User: The target is a cupin domain-containing protein from a Betaproteobacteria bacterium, and the binder is an antibody Fv.

Target sequence: MEAVKDASHLYEVERRATHAERPGFRINEIQISSNQKVPWHYHNNVQDTFYVLRGTIRIFLRDPKEEVRLGPGETFSVRPKRSHLVVNGGDTSATFLVLQGIGEYDFVPLT

Starting binder: VH: QITLKESGPTLVKPTQTLTLTCTFSGFSVTDVLEMISWIRQPPGKALEWLALIYADDDKRNNPSLKSRLTVTKDTSKNQVVLTMTNMDPVDTATYYCARGGFFSMFAYWGQGTLVTVSS VL: DIQMTQSPSSLSTSVGDRVTITCRASQGISKDLAWYQQKPGKAPKLLIYEASKLQSGVASRFSGSGSGTDFTFTISSLQPEDVATYFCQQDYIKPFTFGQGTKLEIK

Predicted starting complex, target first:
Amino acid sequence: MEAVKDASHLYEVERRATHAERPGFRINEIQISSNQKVPWHYHNNVQDTFYVLRGTIRIFLRDPKEEVRLGPGETFSVRPKRSHLVVNGGDTSATFLVLQGIGEYDFVPLT
Amino acid sequence: QITLKESGPTLVKPTQTLTLTCTFSGFSVTDVLEMISWIRQPPGKALEWLALIYADDDKRNNPSLKSRLTVTKDTSKNQVVLTMTNMDPVDTATYYCARGGFFSMFAYWGQGTLVTVSS
Amino acid sequence: DIQMTQSPSSLSTSVGDRVTITCRASQGISKDLAWYQQKPGKAPKLLIYEASKLQSGVASRFSGSGSGTDFTFTISSLQPEDVATYFCQQDYIKPFTFGQGTKLEIK
């Protein structure tokens, strides 16, 4: 799959906001419904740090397989090149930050 | 009802390429947590995992077989295809396709097909 | 590759007896271990996943335990239909690997 620099057209969310963006670093806020997800992907250079603001999310990872459930105030970091999927963990909207860096951003979809 | 069925040749000569098709029903390869694997069992021996393909087209091959394996899928036909090059008599085995979830590997298996490699 | 070693390789016991089979991984695999039953001429059937979770539709006399490197599979009361070969499998790291099997027979 080819890497892209802007993933906003690859999946649907309820709301997205950018809080900071500089070369090698960004902070996005994402809100997903119970039926929305960030599809399987990885980043070549950046680490993702997820920080939940409201609701719950589940993060599924490959190689090795791992599932992490995060509620408000909880965090989890995904190293570069590790494939992951983010889904809503409950029946209501989930809101979380994705802190990305340090490094050149890309998004490598697996579909 | 979920079903899988392997099809392809039952006799292959050494050096030839084996192509096996797994045809499935009762599900689609669209569940983001699921995968289809190929697994073989030589007569009287342990199972050996060969390859997998995820719904998102991500693939993994057993490194002991290196570049001999190719796995692809055709979602419109509900098929997953295994290609294995340079067959040898030691590759004689029953070949299975199986469906796995993220946690429950492997819950659904085809009946298997015996492939014999001999002159 | 992670090697999976089963013990015993074969077992002969009586209907109603408790059966125990062990599986050892060559390195830590957390709880990422499955147990299968295979009868002659048939595909394997998943019994236990994640070391201790019973697959849907599987009789409650089957159970599993363990984590890390040492795992145990138990049949609480052997039934005639349980005559089969039993395999463990790790799904922690690719390639996924299987034990060599334990052949279970009734005396």

Where do they meet?

Advisor: The site centres on target residues Phe60 to Glu67, where two strands and their connecting loop present Arg62, Asp63, Pro64 and Lys65. Trp40, Leu85 and Leu110 add hydrophobic surface nearby. All structures and binding effects here are computed predictions, not measurements. Numbering is sequential along each chain, with no antibody scheme. Binder residues are marked heavy-chain or light-chain, and all others are the target's.

User: Heavy-chain Phe102 rests against Phe60, Lys65 and Glu66, and its backbone hydrogen-bonds to Lys65. True or false: p.Phe102Met would boost affinity.

Advisor: False; predicted affinity goes down. No reliable pose emerges, so contacts cannot explain the loss.

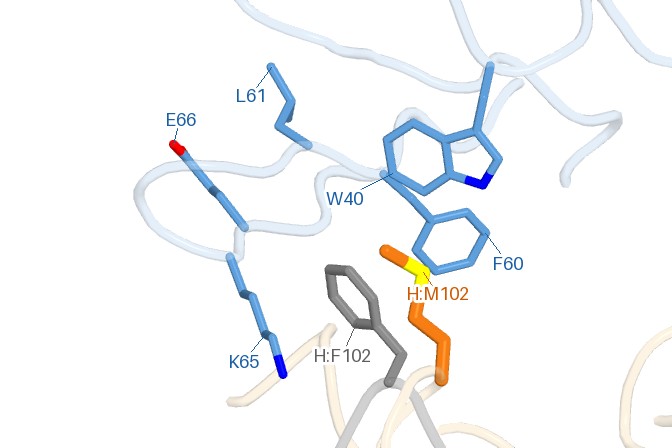
Heavy-chain p.Phe102Met, old side chain gray and new orange, with target residues including Phe60 and Lys65 in blue. In every panel, a dashed line is a polar contact in that particular model; a bond that most other predictions lack is treated as absent in the text.

User: Heavy-chain Ala55 has no stable contact, while heavy-chain Asp58 forms a salt bridge with Arg62 and touches Leu110. Does p.Ala55Ser + p.Asp58Glu hold the target more firmly?

Advisor: No, just as firmly, by prediction. The serine finds no partner. The glutamate keeps both contacts and adds a hydrogen bond to Ser83, so either acid seems to suit Arg62.

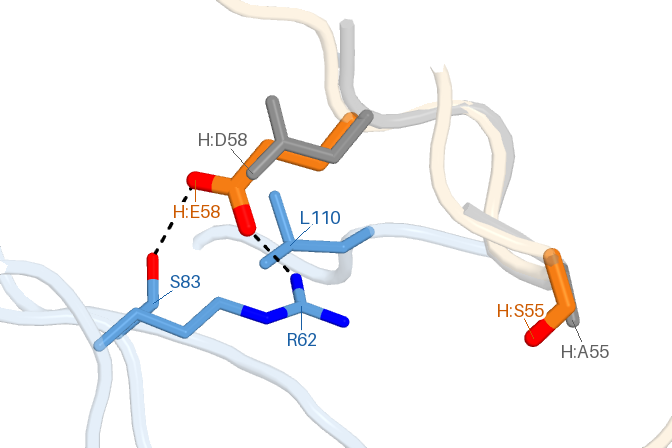
Heavy-chain p.Ala55Ser + p.Asp58Glu with Arg62, Ser83 and Leu110.

User: Light-chain Tyr92 lies against Pro64. Would you keep the p.Tyr92Lys variant or drop it?

Advisor: Keep it; predicted binding improves greatly, and this becomes the parent sequence for further substitutions. The lysine makes two hydrogen bonds to the Lys65 backbone, one through its own backbone, although heavy-chain Asp56 loses contact with Trp40. Gripping the loop's main chain probably explains the gain.

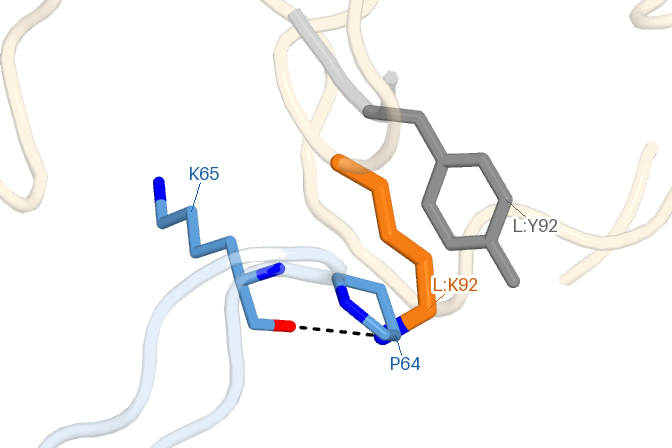
Light-chain p.Tyr92Lys with Pro64 and Lys65.

User: Heavy-chain Asp58 pairs with Arg62. Is p.Asp58Tyr a downgrade from the parent sequence?

Advisor: Yes, a predicted downgrade. The tyrosine leans on Arg62 and hydrogen-bonds to Asp63, and heavy-chain Asp56 regains Trp40, but these apparently cannot replace the charge pair.

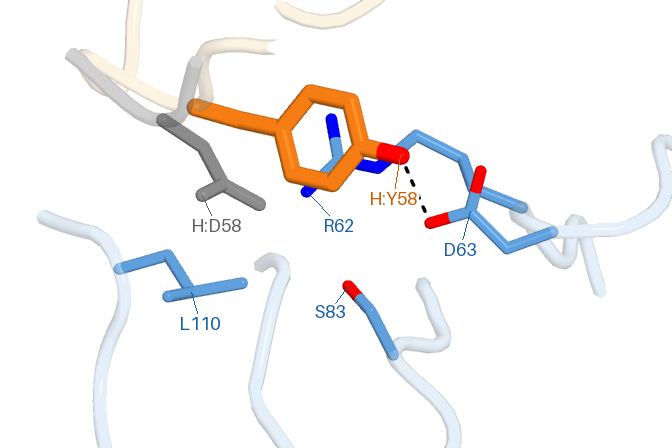
Heavy-chain p.Asp58Tyr with Arg62 and Asp63.

User: Heavy-chain Leu33 sits against Phe60 and Leu85. Is the effect of p.Leu33Asn on affinity positive, negative or null?

Advisor: Negative, as modelled. Asparagine only grazes Trp40 and Leu85. A polar amide is probably a poor cover for this hydrophobic patch.

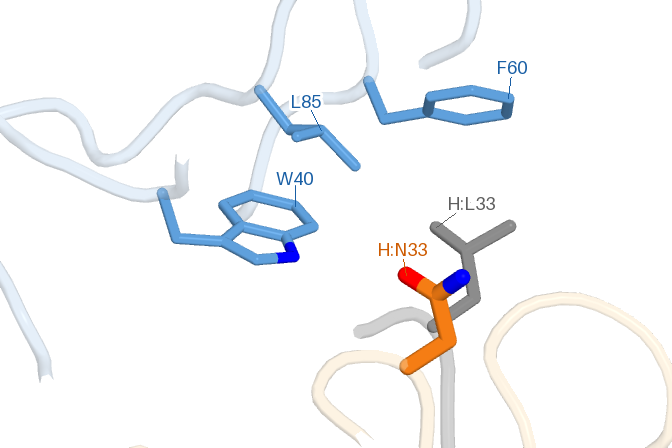
Heavy-chain p.Leu33Asn with Trp40, Phe60 and Leu85.

User: Heavy-chain Phe102 spans Phe60, Lys65 and Glu66. What would you anticipate from p.Phe102Ile?

Advisor: A large decline in predicted binding. Isoleucine retains only Phe60 and loses the backbone hydrogen bond to Lys65. Hydrophobicity alone seems insufficient without the ring's reach and flat shape.

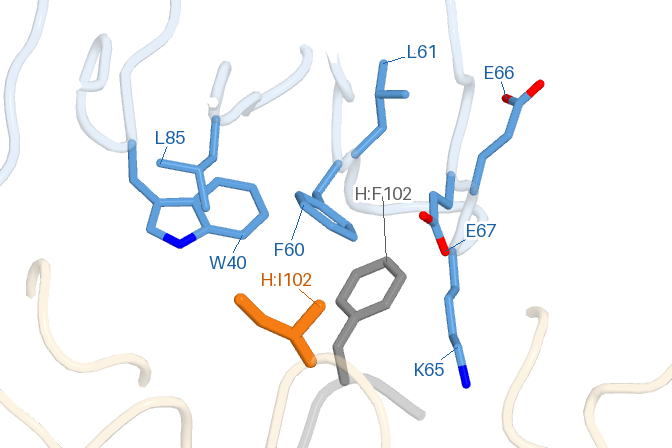
Heavy-chain p.Phe102Ile with Phe60, Lys65 and Glu66.

User: Heavy-chain Ala55 has no regular partner, and light-chain Ile93 just brushes Pro64. True or false: heavy-chain p.Ala55Ser + light-chain p.Ile93Tyr would boost affinity.

Advisor: True, predicted affinity goes up, and both join the parent sequence. The tyrosine settles against Pro64, while the serine makes no lasting contact. Aromatic rings pack well against proline, a plausible reason, though neither substitution is tested alone.

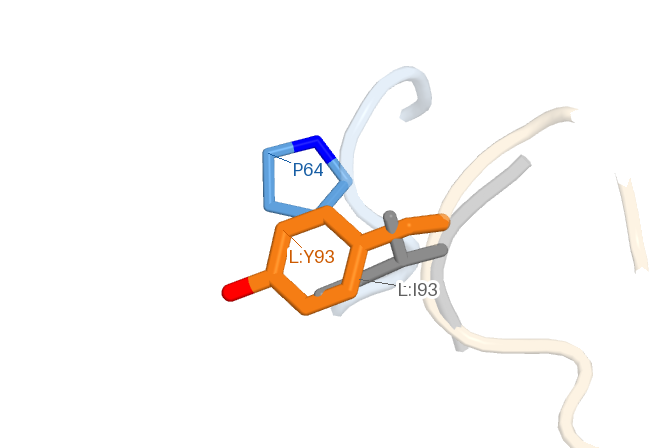
Light-chain p.Ile93Tyr with Pro64.

User: Heavy-chain Asp56 pairs with Arg62 and touches Trp40, Leu110 and Thr111. Heavy-chain Phe102 meets Phe60, Lys65 and Glu66. I'm curious whether p.Asp56Glu + p.Phe102Tyr binds more firmly.

Advisor: No, about as firmly in the predictions. Glutamate preserves the aspartate's contacts. Tyrosine keeps Phe60 and Lys65, trading packing against Glu66 for hydrogen bonds to the Leu61 and Glu66 backbones. Retaining an acid and a ring seems sufficient, and the parent sequence stays.

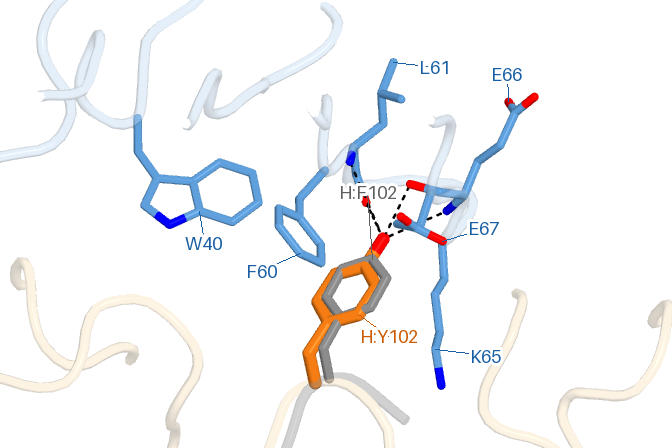
Heavy-chain p.Phe102Tyr with Phe60, Leu61, Lys65 and Glu66.

User: Heavy-chain Tyr54 rests on Arg62, and heavy-chain Phe103 on Phe60 and Glu67. Keep or drop p.Tyr54Trp + p.Phe103Tyr?

Advisor: Drop it; computed binding suffers. Tryptophan still meets Arg62, while the new tyrosine hydrogen-bonds to Arg58 and Glu67 but leaves Phe60. Either the lost aromatic packing or tryptophan's bulk could be responsible.

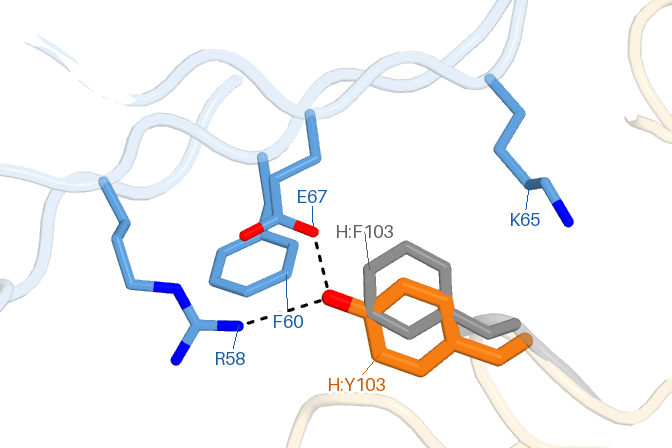
Heavy-chain p.Phe103Tyr with Arg58, Phe60 and Glu67.

User: Heavy-chain Leu33 touches Phe60, and light-chain Lys94 forms a salt bridge with Asp63. Should heavy-chain p.Leu33Asp + light-chain p.Lys94Met be considered a downgrade?

Advisor: Yes, a downgrade in modelled binding. Aspartate leaves Phe60 for Trp40 and a salt bridge with Arg62, and methionine scarcely reaches Asp63. Heavy-chain Val32 picks up Phe60 but loses its backbone hydrogen bond to Trp40. Placing a charge by the hydrophobic patch may be costly, but the two effects are not separated.

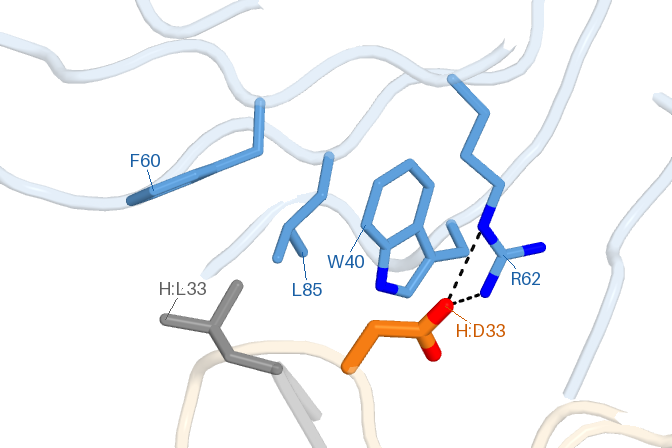
Heavy-chain p.Leu33Asp with Trp40, Phe60 and Arg62.

User: Heavy-chain Tyr54 lies along Arg62. Is the effect of p.Tyr54Lys positive, negative or null?

Advisor: Negative for predicted affinity. Lysine finds no stable partner and the pose shifts, with heavy-chain Asp56 switching its salt bridge from Arg62 to Lys37. Arginine probably welcomes an aromatic neighbour but repels another positive charge.

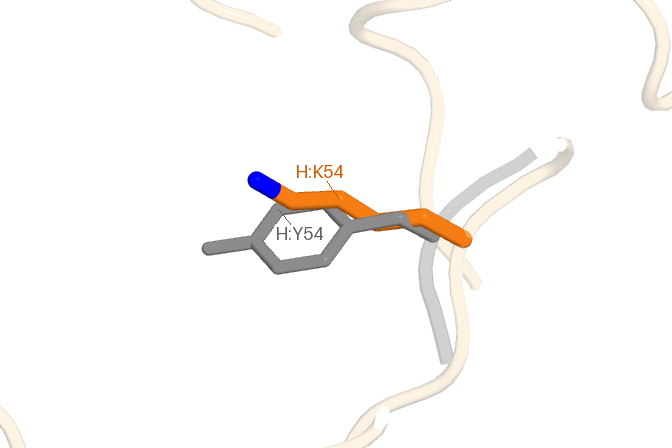
Heavy-chain p.Tyr54Lys, with the old binder laid onto the new pose and no target residue near enough to draw.

User: Heavy-chain Tyr54 contacts Arg62, and heavy-chain Phe102 contacts Phe60, Lys65 and Glu66. What would you expect from p.Tyr54Gln + p.Phe102Gln?

Advisor: A steep predicted decline. The binder adopts a different pose, where heavy-chain Gln54 hydrogen-bonds to Lys37, and heavy-chain Gln102 hydrogen-bonds to Trp40 and touches Phe60 and Leu85. Losing both rings likely removes packing that sets the orientation.

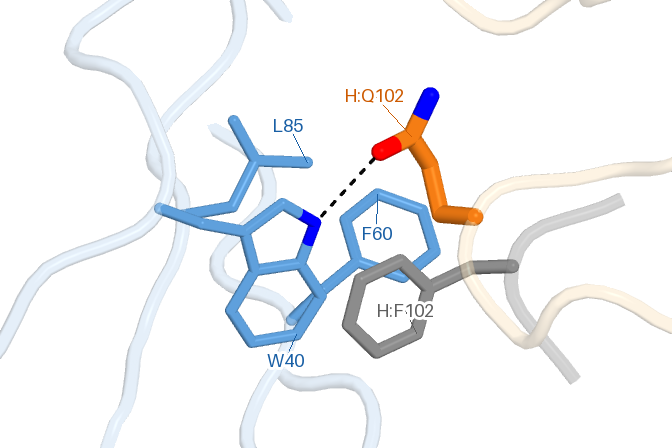
Heavy-chain p.Phe102Gln with Trp40, Phe60 and Leu85, the old binder overlaid on the new pose.

User: Heavy-chain Tyr54 and heavy-chain Asp58 both engage Arg62, and the latter also Leu110. True or false: p.Tyr54Phe + p.Asp58Glu would raise affinity.

Advisor: False; computed affinity falls. Those contacts persist, and glutamate adds a hydrogen bond to Ser83. Because that glutamate is tolerated in an earlier variant, suspicion falls on the missing tyrosine hydroxyl, though the contacts reveal no role for it.

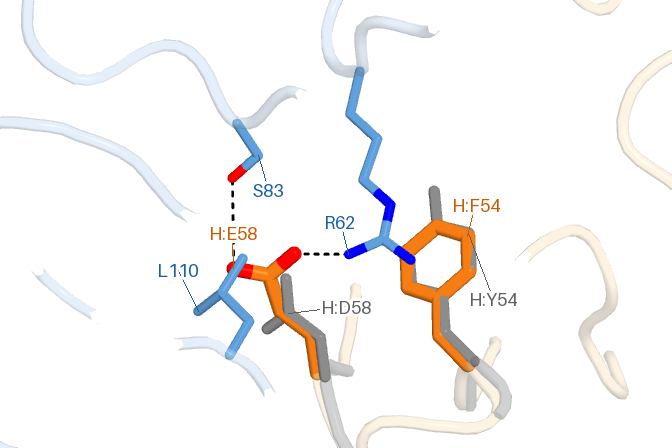
Heavy-chain p.Tyr54Phe + p.Asp58Glu with Arg62, Ser83 and Leu110.

User: Light-chain Lys92 touches Pro64 and hydrogen-bonds to the Lys65 backbone. Does p.Lys92Phe leave the target bound more firmly?

Advisor: No, far less firmly, as predicted. Phenylalanine touches Pro64 but makes neither hydrogen bond, and light-chain Tyr93 loses its hold on Pro64. Like the original tyrosine, this ring seems unable to secure the loop's backbone.

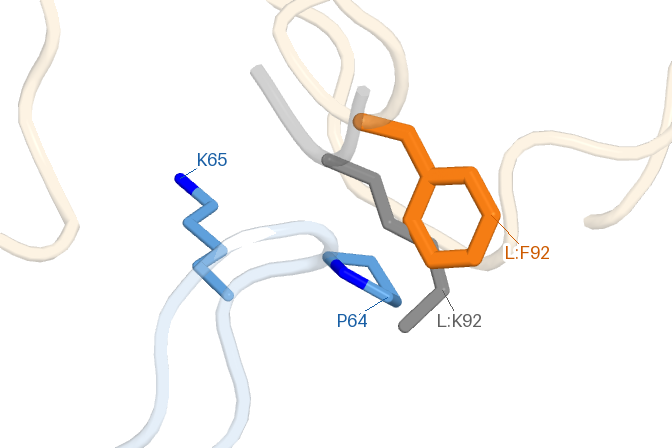
Light-chain p.Lys92Phe with Pro64 and Lys65.

User: Heavy-chain Val29 has no stable target contact, and light-chain Lys94 pairs with Asp63. Would you keep heavy-chain p.Val29Phe + light-chain p.Lys94Gly or drop it?

Advisor: Keep it; predicted binding improves, and both enter the parent sequence. Neither new residue consistently touches the target, so that salt bridge disappears, while heavy-chain Val32 gains contact with Lys37. The contacts do not readily explain the gain, which might reflect reshaping of either binder loop.

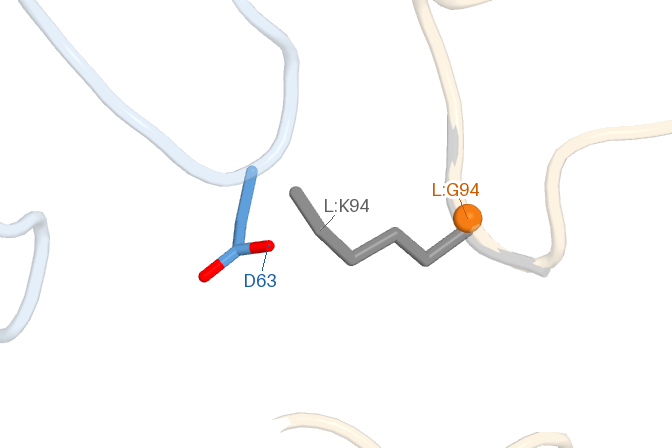
Light-chain p.Lys94Gly with Asp63.

User: Heavy-chain Asp58 meets Arg62 and Leu110, and heavy-chain Phe102 covers Phe60, Lys65 and Glu66. Is p.Asp58Glu + p.Phe102Val a downgrade?

Advisor: Yes, a large predicted downgrade. Glutamate again keeps its contacts and adds Ser83. Valine retains Phe60 and Lys65, including the backbone hydrogen bond, but misses Glu66. The lost ring is the likelier cause, given the result for isoleucine alone.

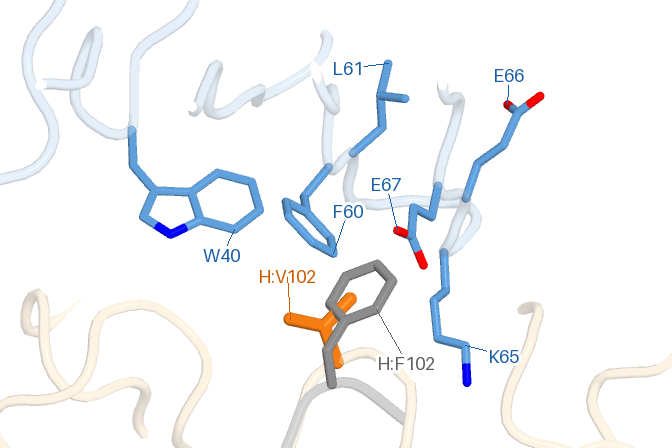
Heavy-chain p.Phe102Val with Phe60, Lys65 and Glu66.

User: Heavy-chain Val32 touches Lys37 and Leu85, and its backbone hydrogen-bonds to Trp40. Is p.Val32Tyr positive, negative or null?

Advisor: Null for modelled affinity, so valine stays. Tyrosine makes the same contacts, perhaps because the backbone bond depends little on side-chain size.

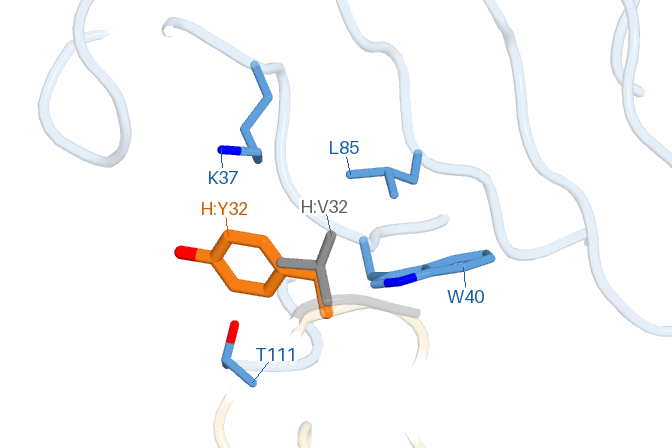
Heavy-chain p.Val32Tyr with Lys37, Trp40 and Leu85.

User: Heavy-chain Asp56 and heavy-chain Asp58 both pair with Arg62, and touch Trp40 and Leu110 respectively. What outcome would you anticipate from p.Asp56Trp + p.Asp58Phe?

Advisor: A sharp decline in predicted binding. The pose is too uncertain to assign contacts, but two bulky, neutral rings would presumably leave Arg62 without its charge partners.

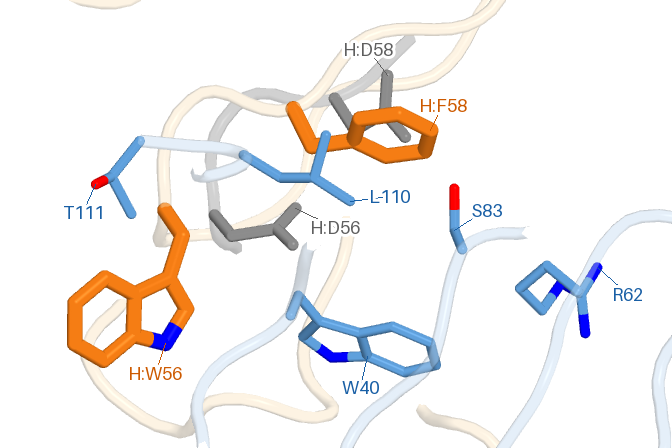
Heavy-chain p.Asp56Trp + p.Asp58Phe with Trp40, Arg62 and Leu110.

User: Which variant ranks highest overall?

Advisor: The one combining heavy-chain p.Val29Phe + p.Ala55Ser with light-chain p.Tyr92Lys + p.Ile93Tyr + p.Lys94Gly. It is predicted to bind far better than the start, with a confidently modelled interface.

Its sequence: VH: QITLKESGPTLVKPTQTLTLTCTFSGFSFTDVLEMISWIRQPPGKALEWLALIYSDDDKRNNPSLKSRLTVTKDTSKNQVVLTMTNMDPVDTATYYCARGGFFSMFAYWGQGTLVTVSS VL: DIQMTQSPSSLSTSVGDRVTITCRASQGISKDLAWYQQKPGKAPKLLIYEASKLQSGVASRFSGSGSGTDFTFTISSLQPEDVATYFCQQDKYGPFTFGQGTKLEIK

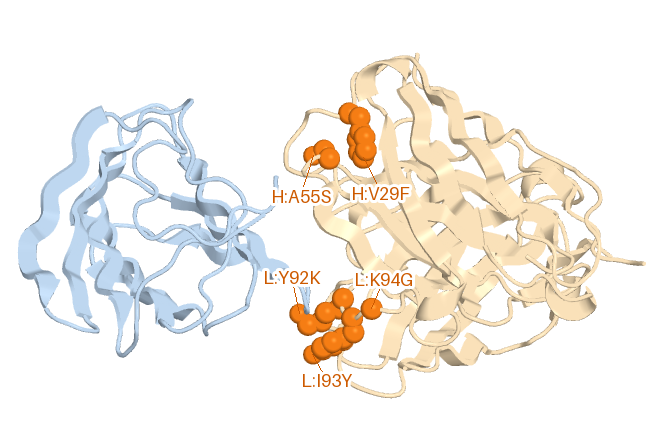
The whole final complex, target pale blue and binder pale orange, with side chains that differ from the start as orange spheres.

User: What does this target want from a binder?

Advisor: Around Phe60, the predictions favor hydrophobic cover from heavy-chain Leu33, heavy-chain Phe103 and an aromatic ring at heavy-chain position 102, either phenylalanine or apparently tyrosine. Around Arg62, they favor heavy-chain Tyr54 and acids at heavy-chain positions 56 and 58. Heavy-chain position 32 holds Trp40 through its backbone and accepts valine or tyrosine.

Along the target's loop, they favor light-chain Lys92 on the Lys65 backbone, probably helped by light-chain Tyr93 against Pro64. Light-chain Asp32 and light-chain Asp91 pair with Lys65, and heavy-chain Arg60 with Asp63, though no variant tests them. The salt bridge from light-chain position 94 appears dispensable, at least alongside heavy-chain Phe29.

The predictions disfavor rings at light-chain position 92, nonaromatic residues at heavy-chain position 102, small polar or acidic residues at heavy-chain position 33, replacing heavy-chain Tyr54, and exchanging the acids beside Arg62 for aromatics.